The binder covers a surface of a SixA phosphatase family protein from Flavihumibacter where a methionine-bearing loop lies beside a helical face rich in alanine and other aliphatic residues. The binder is a nanobody (VHH), and residues are numbered sequentially along each chain rather than by an antibody scheme.

Target sequence: MRQFFPFLILLSILSITSCTQKYFIVRHAEKAQPSDGIVMNTPNDPPLSAAGNQRALALKERLSAEKIDAIFSTNTVRTLSTAAGVAADKKLEVQQYAKVDSSLITKLRSQKGNVLIVGHSNTVDDLVNGLMGKEEFKDLPDTAYDNLFIVLVKGKRLTFLREKFGQPSQ

Starting nanobody: EVQLVESGGGLVQPGRSLTLSCAASGFTFEDNFVGWYRQAPGKQRELVAAIIGIVTRYADSVKGRFTISRDNAKNSIYLQMNSLRPEDTALYYCAAISGATGKGYWGQGTQVTVSS

The two are predicted to dock like this:
Amino acid sequence: MRQFFPFLILLSILSITSCTQKYFIVRHAEKAQPSDGIVMNTPNDPPLSAAGNQRALALKERLSAEKIDAIFSTNTVRTLSTAAGVAADKKLEVQQYAKVDSSLITKLRSQKGNVLIVGHSNTVDDLVNGLMGKEEFKDLPDTAYDNLFIVLVKGKRLTFLREKFGQPSQ
Amino acid sequence: EVQLVESGGGLVQPGRSLTLSCAASGFTFEDNFVGWYRQAPGKQRELVAAIIGIVTRYADSVKGRFTISRDNAKNSIYLQMNSLRPEDTALYYCAAISGATGKGYWGQGTQVTVSS
Repeated sequence: MRQFFPFLILLSILSITSCTQKYFIVRHAEKAQPSDGIVMNTPNDPPLSAAGNQRALALKERLSAEKIDAIFSTNTVRTLSTAAGVAADKKLEVQQYAKVDSSLITKLRSQKGNVLIVGHSNTVDDLVNGLMGKEEFKDLPDTAYDNLFIVLVKGKRLTFLREKFGQPSQ
Repeated sequence: EVQLVESGGGLVQPGRSLTLSCAASGFTFEDNFVGWYRQAPGKQRELVAAIIGIVTRYADSVKGRFTISRDNAKNSIYLQMNSLRPEDTALYYCAAISGATGKGYWGQGTQVTVSS
């Protein structure tokens, strides 16, 4: 009795043809504070703190098994540093955006695969809401760094998920 | 001990080009934050260009004119500065941040003066 289910692998391949496109949306990781004694104190473009660098690593690990096909970020040290581990792991360029508007949402929707988008506490809601076509939430608290927002697209169905990653933040 | 040593500053006329170099010892530039900052008299230090792993970042004021590059074999970074303007006059610093510790390092700075 050694001839059970030679075609199970073939059936699982057929279910993949109904692929779900994923948008992964995060705020930049924790930024350095002047009180951290960091020589690199640049008041308008601070680097990541030690905690922020650990969170960027946690993002890379969380997305390591995901197929990421495009990465978008604003043009700040903290947002680019948050994306950099994923960019290196996936061998992707980071595409830069200035603001969350209808032009950006259209460009994100034109992507052919899974997308990582790094933004700010006051723009990640605009990214999610723009992709969902409705208001899911408004603004993140300034202390919330551990939220991973996921927009799933399967056909015309849109699903919004909210996860945590890395060490808890407030 | 980490040391970052800049070179290549000088006096140049507007519209000309200059290349800055920074060599590191005690620190490996590959896979870390590395970049160029500048400080004009009476102003705060500002980012000019950075390499963050494989990602580059430029200040808006220098996009299309300045190019940062890294040579891992020489453990060095460079700033190619084209179409220089008087407002680019500043002390330019090489900078690095260890991704592992979050600790940052500065070089001593190299002066760039753009004047007719």

All structures and binding outcomes described here are computational predictions, not measurements.

In the starting design, the binder's Phe33, Tyr37, Ala95, Ile97 and Trp106 gather around Met40 of the target loop. From CDR2, Ile52, Ile54 and Val55 lie along the helical face, and Arg57 forms a salt bridge with target Asp45. Each variant is built on and compared with the current lead, initially this starting design.

Y58Q is predicted to be binding-neutral. Neither tyrosine nor glutamine at this CDR2 position holds a persistent contact with the target, so in this setting the aromatic ring appears dispensable. The starting design remains the current lead.

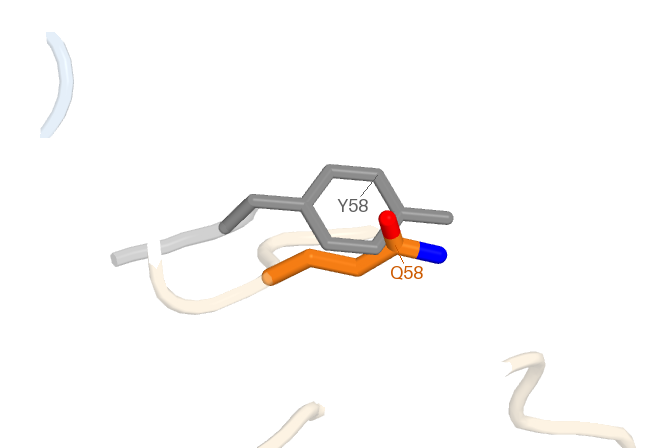
Close-up of Y58Q, with the old side chain in gray and the new one in orange; target residues, blue when shown, are too distant to be drawn here. Dashes in these pictures mark polar contacts in a single prediction; the description keeps to bonds found in a majority of the models.

The A96V variant looks, in the model, like neither a better nor a worse binder than the current lead. Ala96 in CDR3 only grazes target Met40, and valine has no lasting contact. Elsewhere, binder Leu47 meets target Val77, and binder Asp60 and Lys63 form hydrogen bonds to target Asn75 and Gln96, respectively. These additions bring no evident benefit, and the change is not kept.

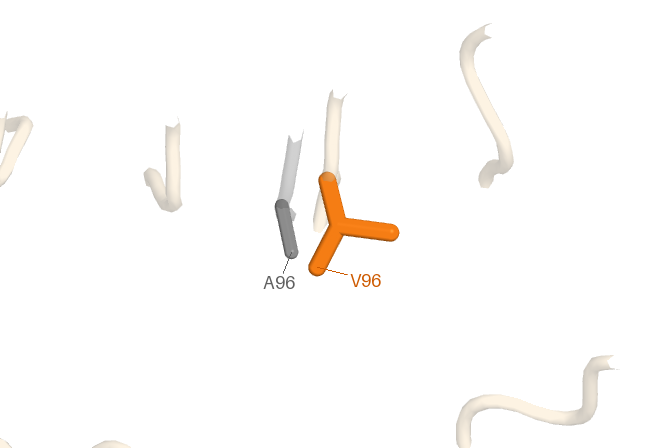
Close-up of A96V, with no target residue near enough to be drawn.

Our model suggests that I97R enhances recognition of the target. Like the isoleucine it replaces, this CDR3 arginine rests against target Met40 and Pro47, nonpolar partners that suit its aliphatic stem. Binder Lys63 gains a hydrogen bond to target Gln96, but that bond also appears with A96V to no advantage, so the contacts do not readily explain the gain. The I97R variant becomes the current lead.

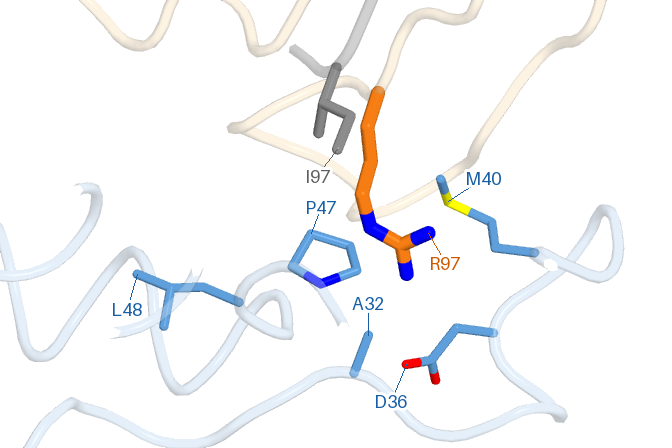
Close-up of I97R with target Ala32, Asp36, Met40, Pro47 and Leu48.

Y58S seems to hurt predicted binding. In the current lead, the main chain of binder Tyr58 forms a hydrogen bond with target Asn75, and serine preserves it. The cost may instead come from removing a large side chain that supports this part of CDR2. Tyr58 stays.

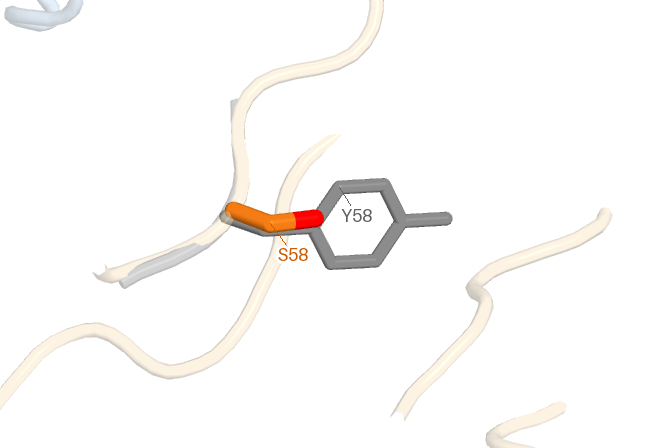
Close-up of Y58S, with no target residue near enough to be drawn.

The computed outcome of R57K for engagement of the target is essentially no change. Lysine at this CDR2 position keeps the salt bridge to target Asp45 and the hydrogen bond to the backbone of Asn75. It still lies against target Thr76 and Leu80, while trading close packing with Asn75 for Val77. Either long, positively charged side chain appears to serve, and Arg57 is retained.

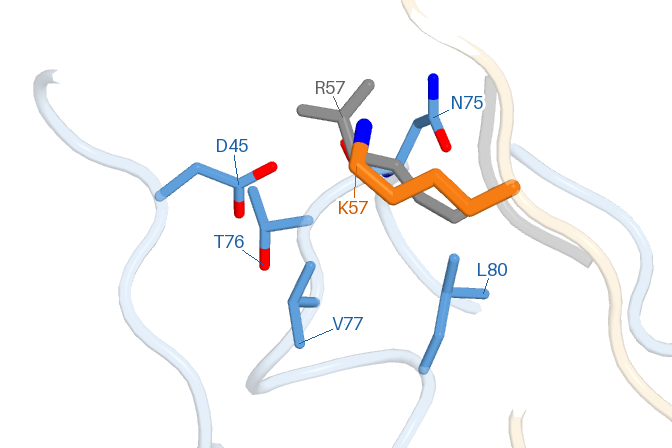
Close-up of R57K with target Asp45, Asn75, Thr76, Val77 and Leu80.

G99A is expected, relative to the current lead, to be neutral for binding the target. Gly99 in CDR3 only brushes target Asn53, whereas alanine engages it through a main-chain hydrogen bond. That bond and the added methyl group are apparently not enough to matter, perhaps because a polar contact at the rim competes with water. The change is not carried forward.

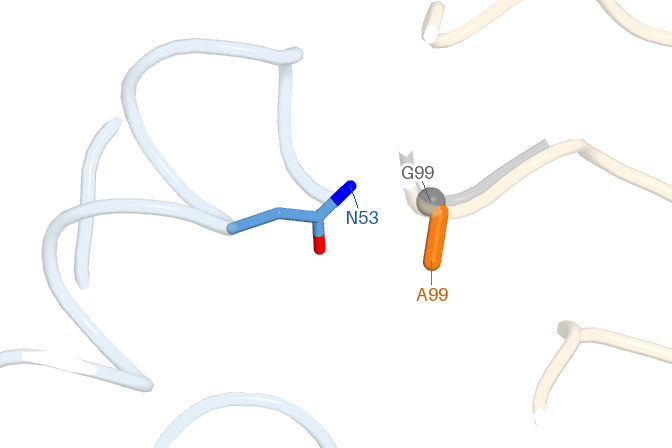
Close-up of G99A with target Asn53.

R97M is binding-neutral in the prediction. Methionine in CDR3 stays against target Pro47 but gives up the contact that arginine makes with Met40. Since an uncharged residue does about as well here, the advantage of arginine over isoleucine may owe more to a long, flexible chain without β-branching than to charge. The current lead keeps Arg97.

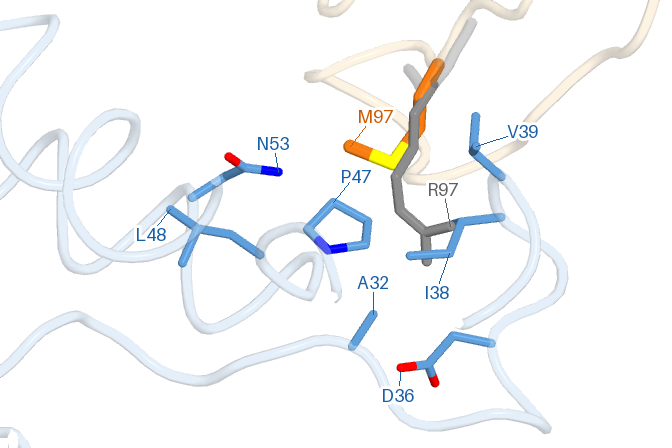
Close-up of R97M with target Ala32, Asp36, Ile38, Val39, Pro47, Leu48 and Asn53.

The Y58Q variant, now built on the lead carrying Arg97, is modelled as a worse binder than that lead. Glutamine maintains the main-chain hydrogen bond to target Asn75, so no lost contact accounts for the result. The same change is neutral in the starting design, where position 58 has no stable link to the target. Its side chain may matter more once this stretch of CDR2 is engaged, and tyrosine is kept.

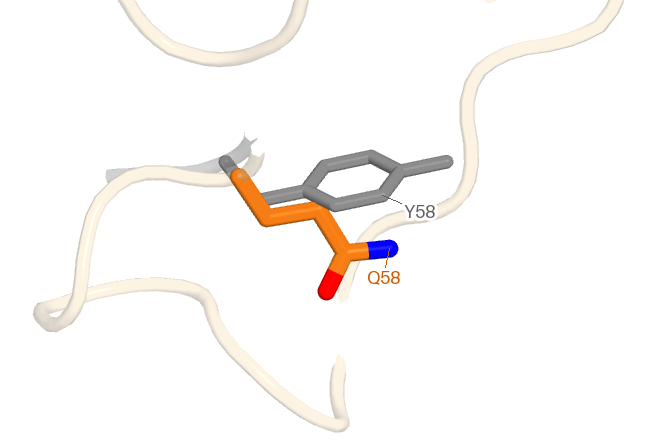
Close-up of Y58Q, with no target residue near enough to be drawn.

Our model suggests that F29L does not appreciably affect recognition of the target. Neither phenylalanine nor leucine at this CDR1 position is in sustained contact with the target, and exchanging one hydrophobic residue for another presumably leaves the binding surface much as it is. The current lead is unchanged.

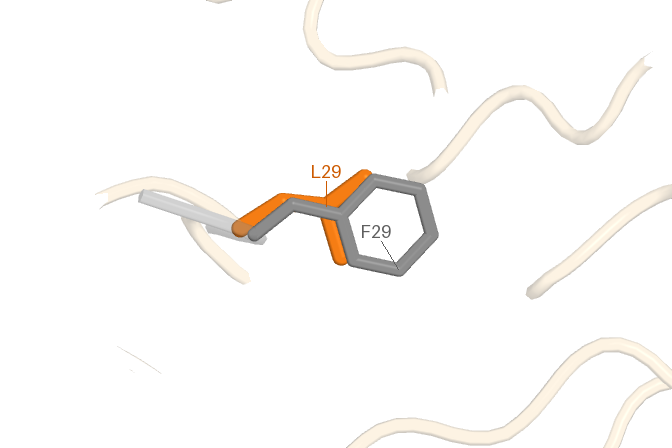
Close-up of F29L, with no target residue near enough to be drawn.

F33L seems to help predicted binding greatly. In the current lead, Phe33 of CDR1 touches only target Val77, whereas leucine reaches both Val77 and Met40. Binder Arg97 also gains hydrogen bonds to the backbone of target Asp36 and Val39, while binder Tyr37 loses target Thr42 and binder Trp106 loses target Met40. A plausible reading is that the smaller, branched side chain fits between loop and helix better than a flat ring, letting the target loop settle against CDR3. The I97R+F33L design becomes the current lead.

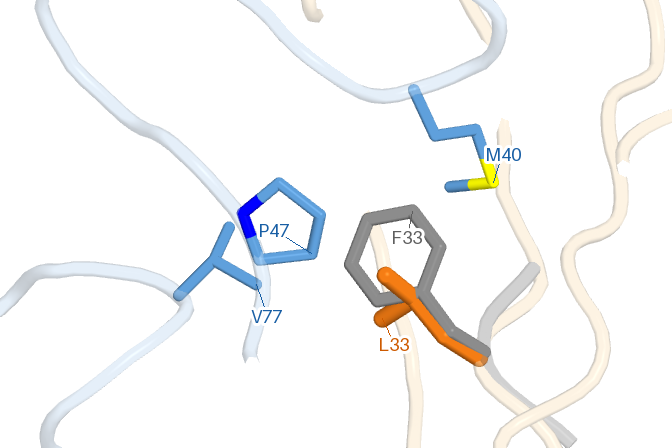
Close-up of F33L with target Met40, Pro47 and Val77.

For engagement of the target, the predicted outcome of V34A is little or no change. Valine and alanine at this CDR1 position both make only glancing contact with target Met40. The main-chain hydrogen bond from binder Tyr58 to target Asn75 disappears without evident cost, which suggests that it contributes little by itself. Val34 is retained.

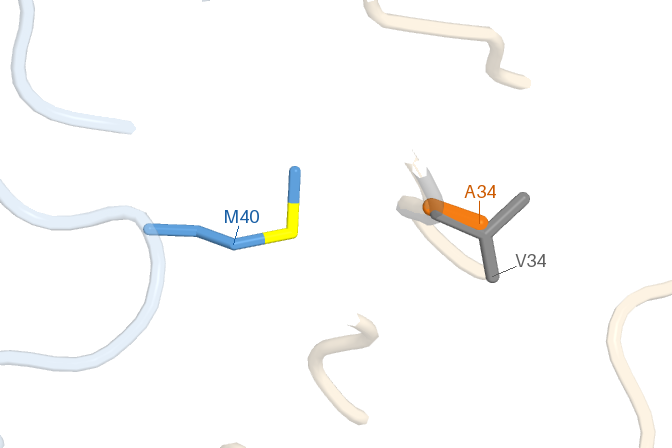
Close-up of V34A with target Met40.

A95L is expected, relative to the current lead, to be detrimental to binding the target. Ala95 in CDR3 sits against target Met40, but leucine meets Ile38 instead, and the binder shifts on the target. Binder Leu33 and Tyr37 both lose Met40, and binder Arg97 loses its hydrogen bond to the backbone of target Asp36. A new bond from Arg97 to the backbone of target Leu48 and a contact between binder Ile52 and target Leu80 do not compensate. The larger side chain probably takes up room that the methionine needs, and the change is discarded.

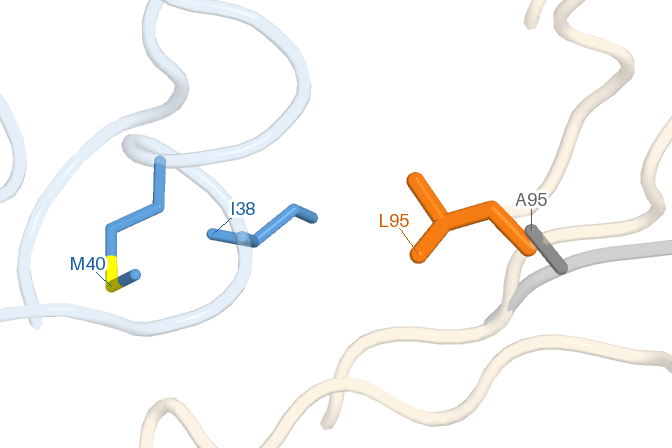
Close-up of A95L with target Ile38 and Met40.

A95N is a predicted loss for binding. Asparagine gives up the alanine's contact with target Met40 and finds no stable partner. The binder again shifts, parting its Leu33 and Tyr37 from Met40 and its Arg97 from the backbone of target Asp36, although framework Arg45 now touches target Asn41. Because a polar and a nonpolar replacement disrupt the same contacts, size is the likely common cause. Ala95 stays.

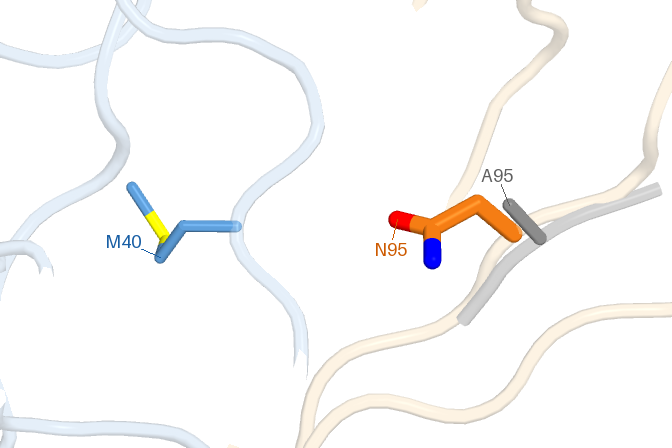
Close-up of A95N with target Met40.

The G99T variant looks, in the model, like a better binder than the current lead. In this lead, Gly99 of CDR3 already makes a main-chain hydrogen bond to target Asn53. Threonine preserves the bond and also lays its side chain against that residue. This added packing, which alanine does not provide in the earlier lead, may explain the gain, and replacing glycine with a β-branched residue may also steady the loop. The I97R+F33L+G99T design becomes the current lead.

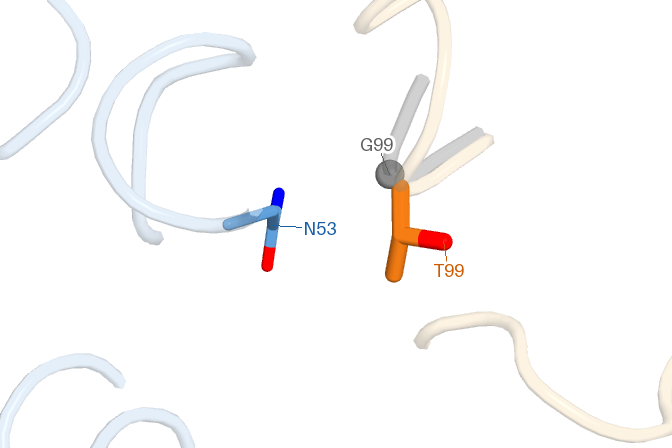
Close-up of G99T with target Asn53.

Our model suggests that R57K, made in this new lead, leaves recognition of the target about the same. Lysine again preserves the salt bridge to target Asp45, the hydrogen bond to the Asn75 backbone and the contacts with Thr76, Val77 and Leu80. Close packing with target Asn75 is lost, as is the main-chain bond to it from binder Tyr58. The agreement between two backgrounds suggests that the guanidinium group itself is not required. Arg57 remains in place.

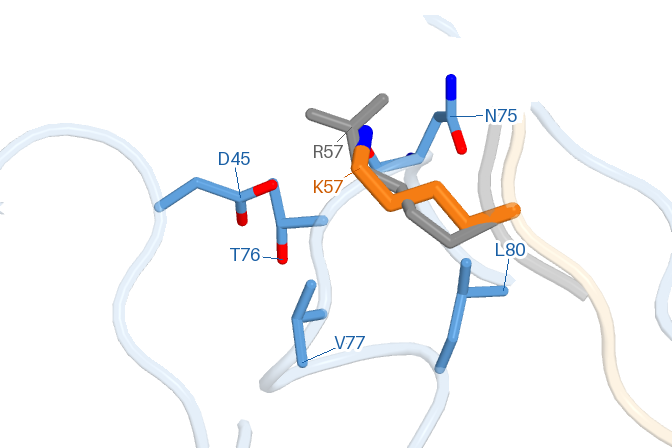
Close-up of R57K with target Asp45, Asn75, Thr76, Val77 and Leu80.

I54T seems not to matter for predicted binding. Ile54 in CDR2 covers Ala87 and Ala88 of the target helix, while the smaller, more polar threonine touches only Ala88. Full hydrophobic coverage of this end of the helix appears unnecessary. The change is not adopted.

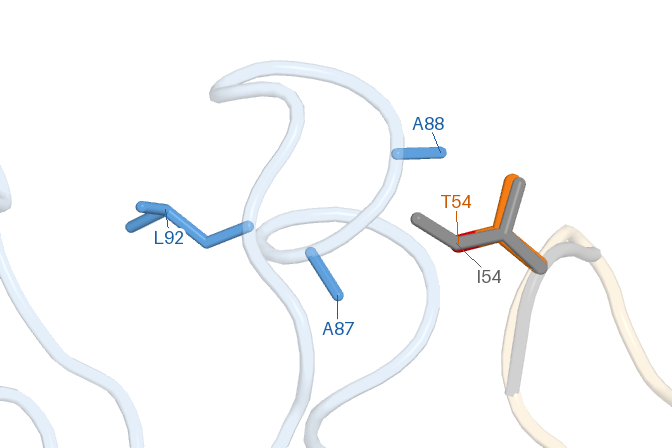
Close-up of I54T with target Ala87, Ala88 and Leu92.

The computed outcome of Y58R for engagement of the target is no appreciable change. Arginine keeps the main-chain hydrogen bond from CDR2 to target Asn75, but so do serine and glutamine, which fare worse in an earlier lead. A large side chain may stand in for tyrosine more effectively, although the backgrounds differ and the contacts do not settle the question. Tyr58 is retained.

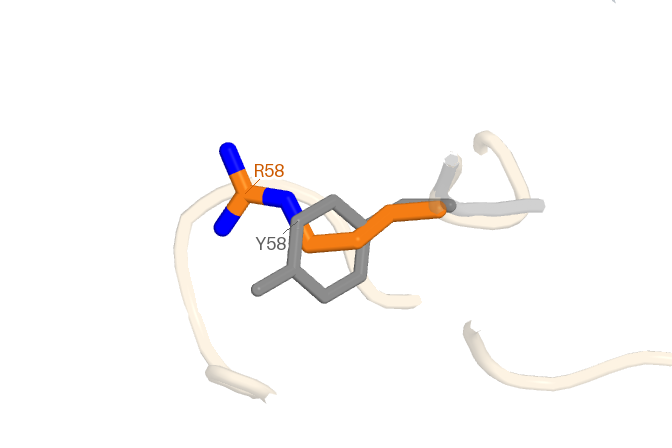
Close-up of Y58R, with no target residue near enough to be drawn.

The best design overall is F33L+I97R+G99T. It is predicted to bind far better than the starting nanobody, and its interface is modelled with confidence.

Final nanobody: EVQLVESGGGLVQPGRSLTLSCAASGFTFEDNLVGWYRQAPGKQRELVAAIIGIVTRYADSVKGRFTISRDNAKNSIYLQMNSLRPEDTALYYCAARSTATGKGYWGQGTQVTVSS

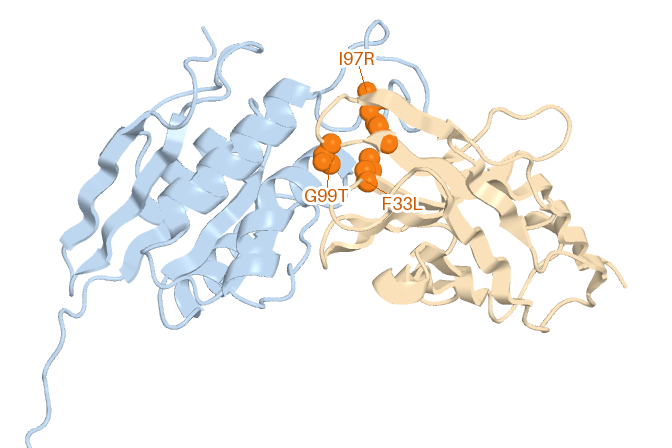
The whole final complex, with the target in pale blue, the binder in pale orange and the side chains changed by F33L+I97R+G99T as orange spheres.

The predictions favor a binder that fits closely around target Met40 without crowding it. Binder Leu33, Tyr37, Ala95 and Arg97 surround that residue, with Trp106 against the neighboring target Val39. Leucine is strongly preferred to phenylalanine at position 33, where it spans target Met40 and Val77. Position 97 favors a long, flexible side chain: methionine matches arginine in the one background tested, though in the final design arginine also bonds to the backbone of the target loop. Position 99 favors threonine, which adds side-chain contact with target Asn53.

Along the helical face, the modelled interface rests on binder Ile52 and Val55, neither of which is varied, and on a long cationic residue at position 57, arginine or lysine, paired with target Asp45. The changes tried at binder positions 29, 34, 54 and 96 make little difference. The predictions argue against enlarging Ala95, whether with a polar or a nonpolar residue, and against serine or glutamine at position 58 once its main chain engages the target.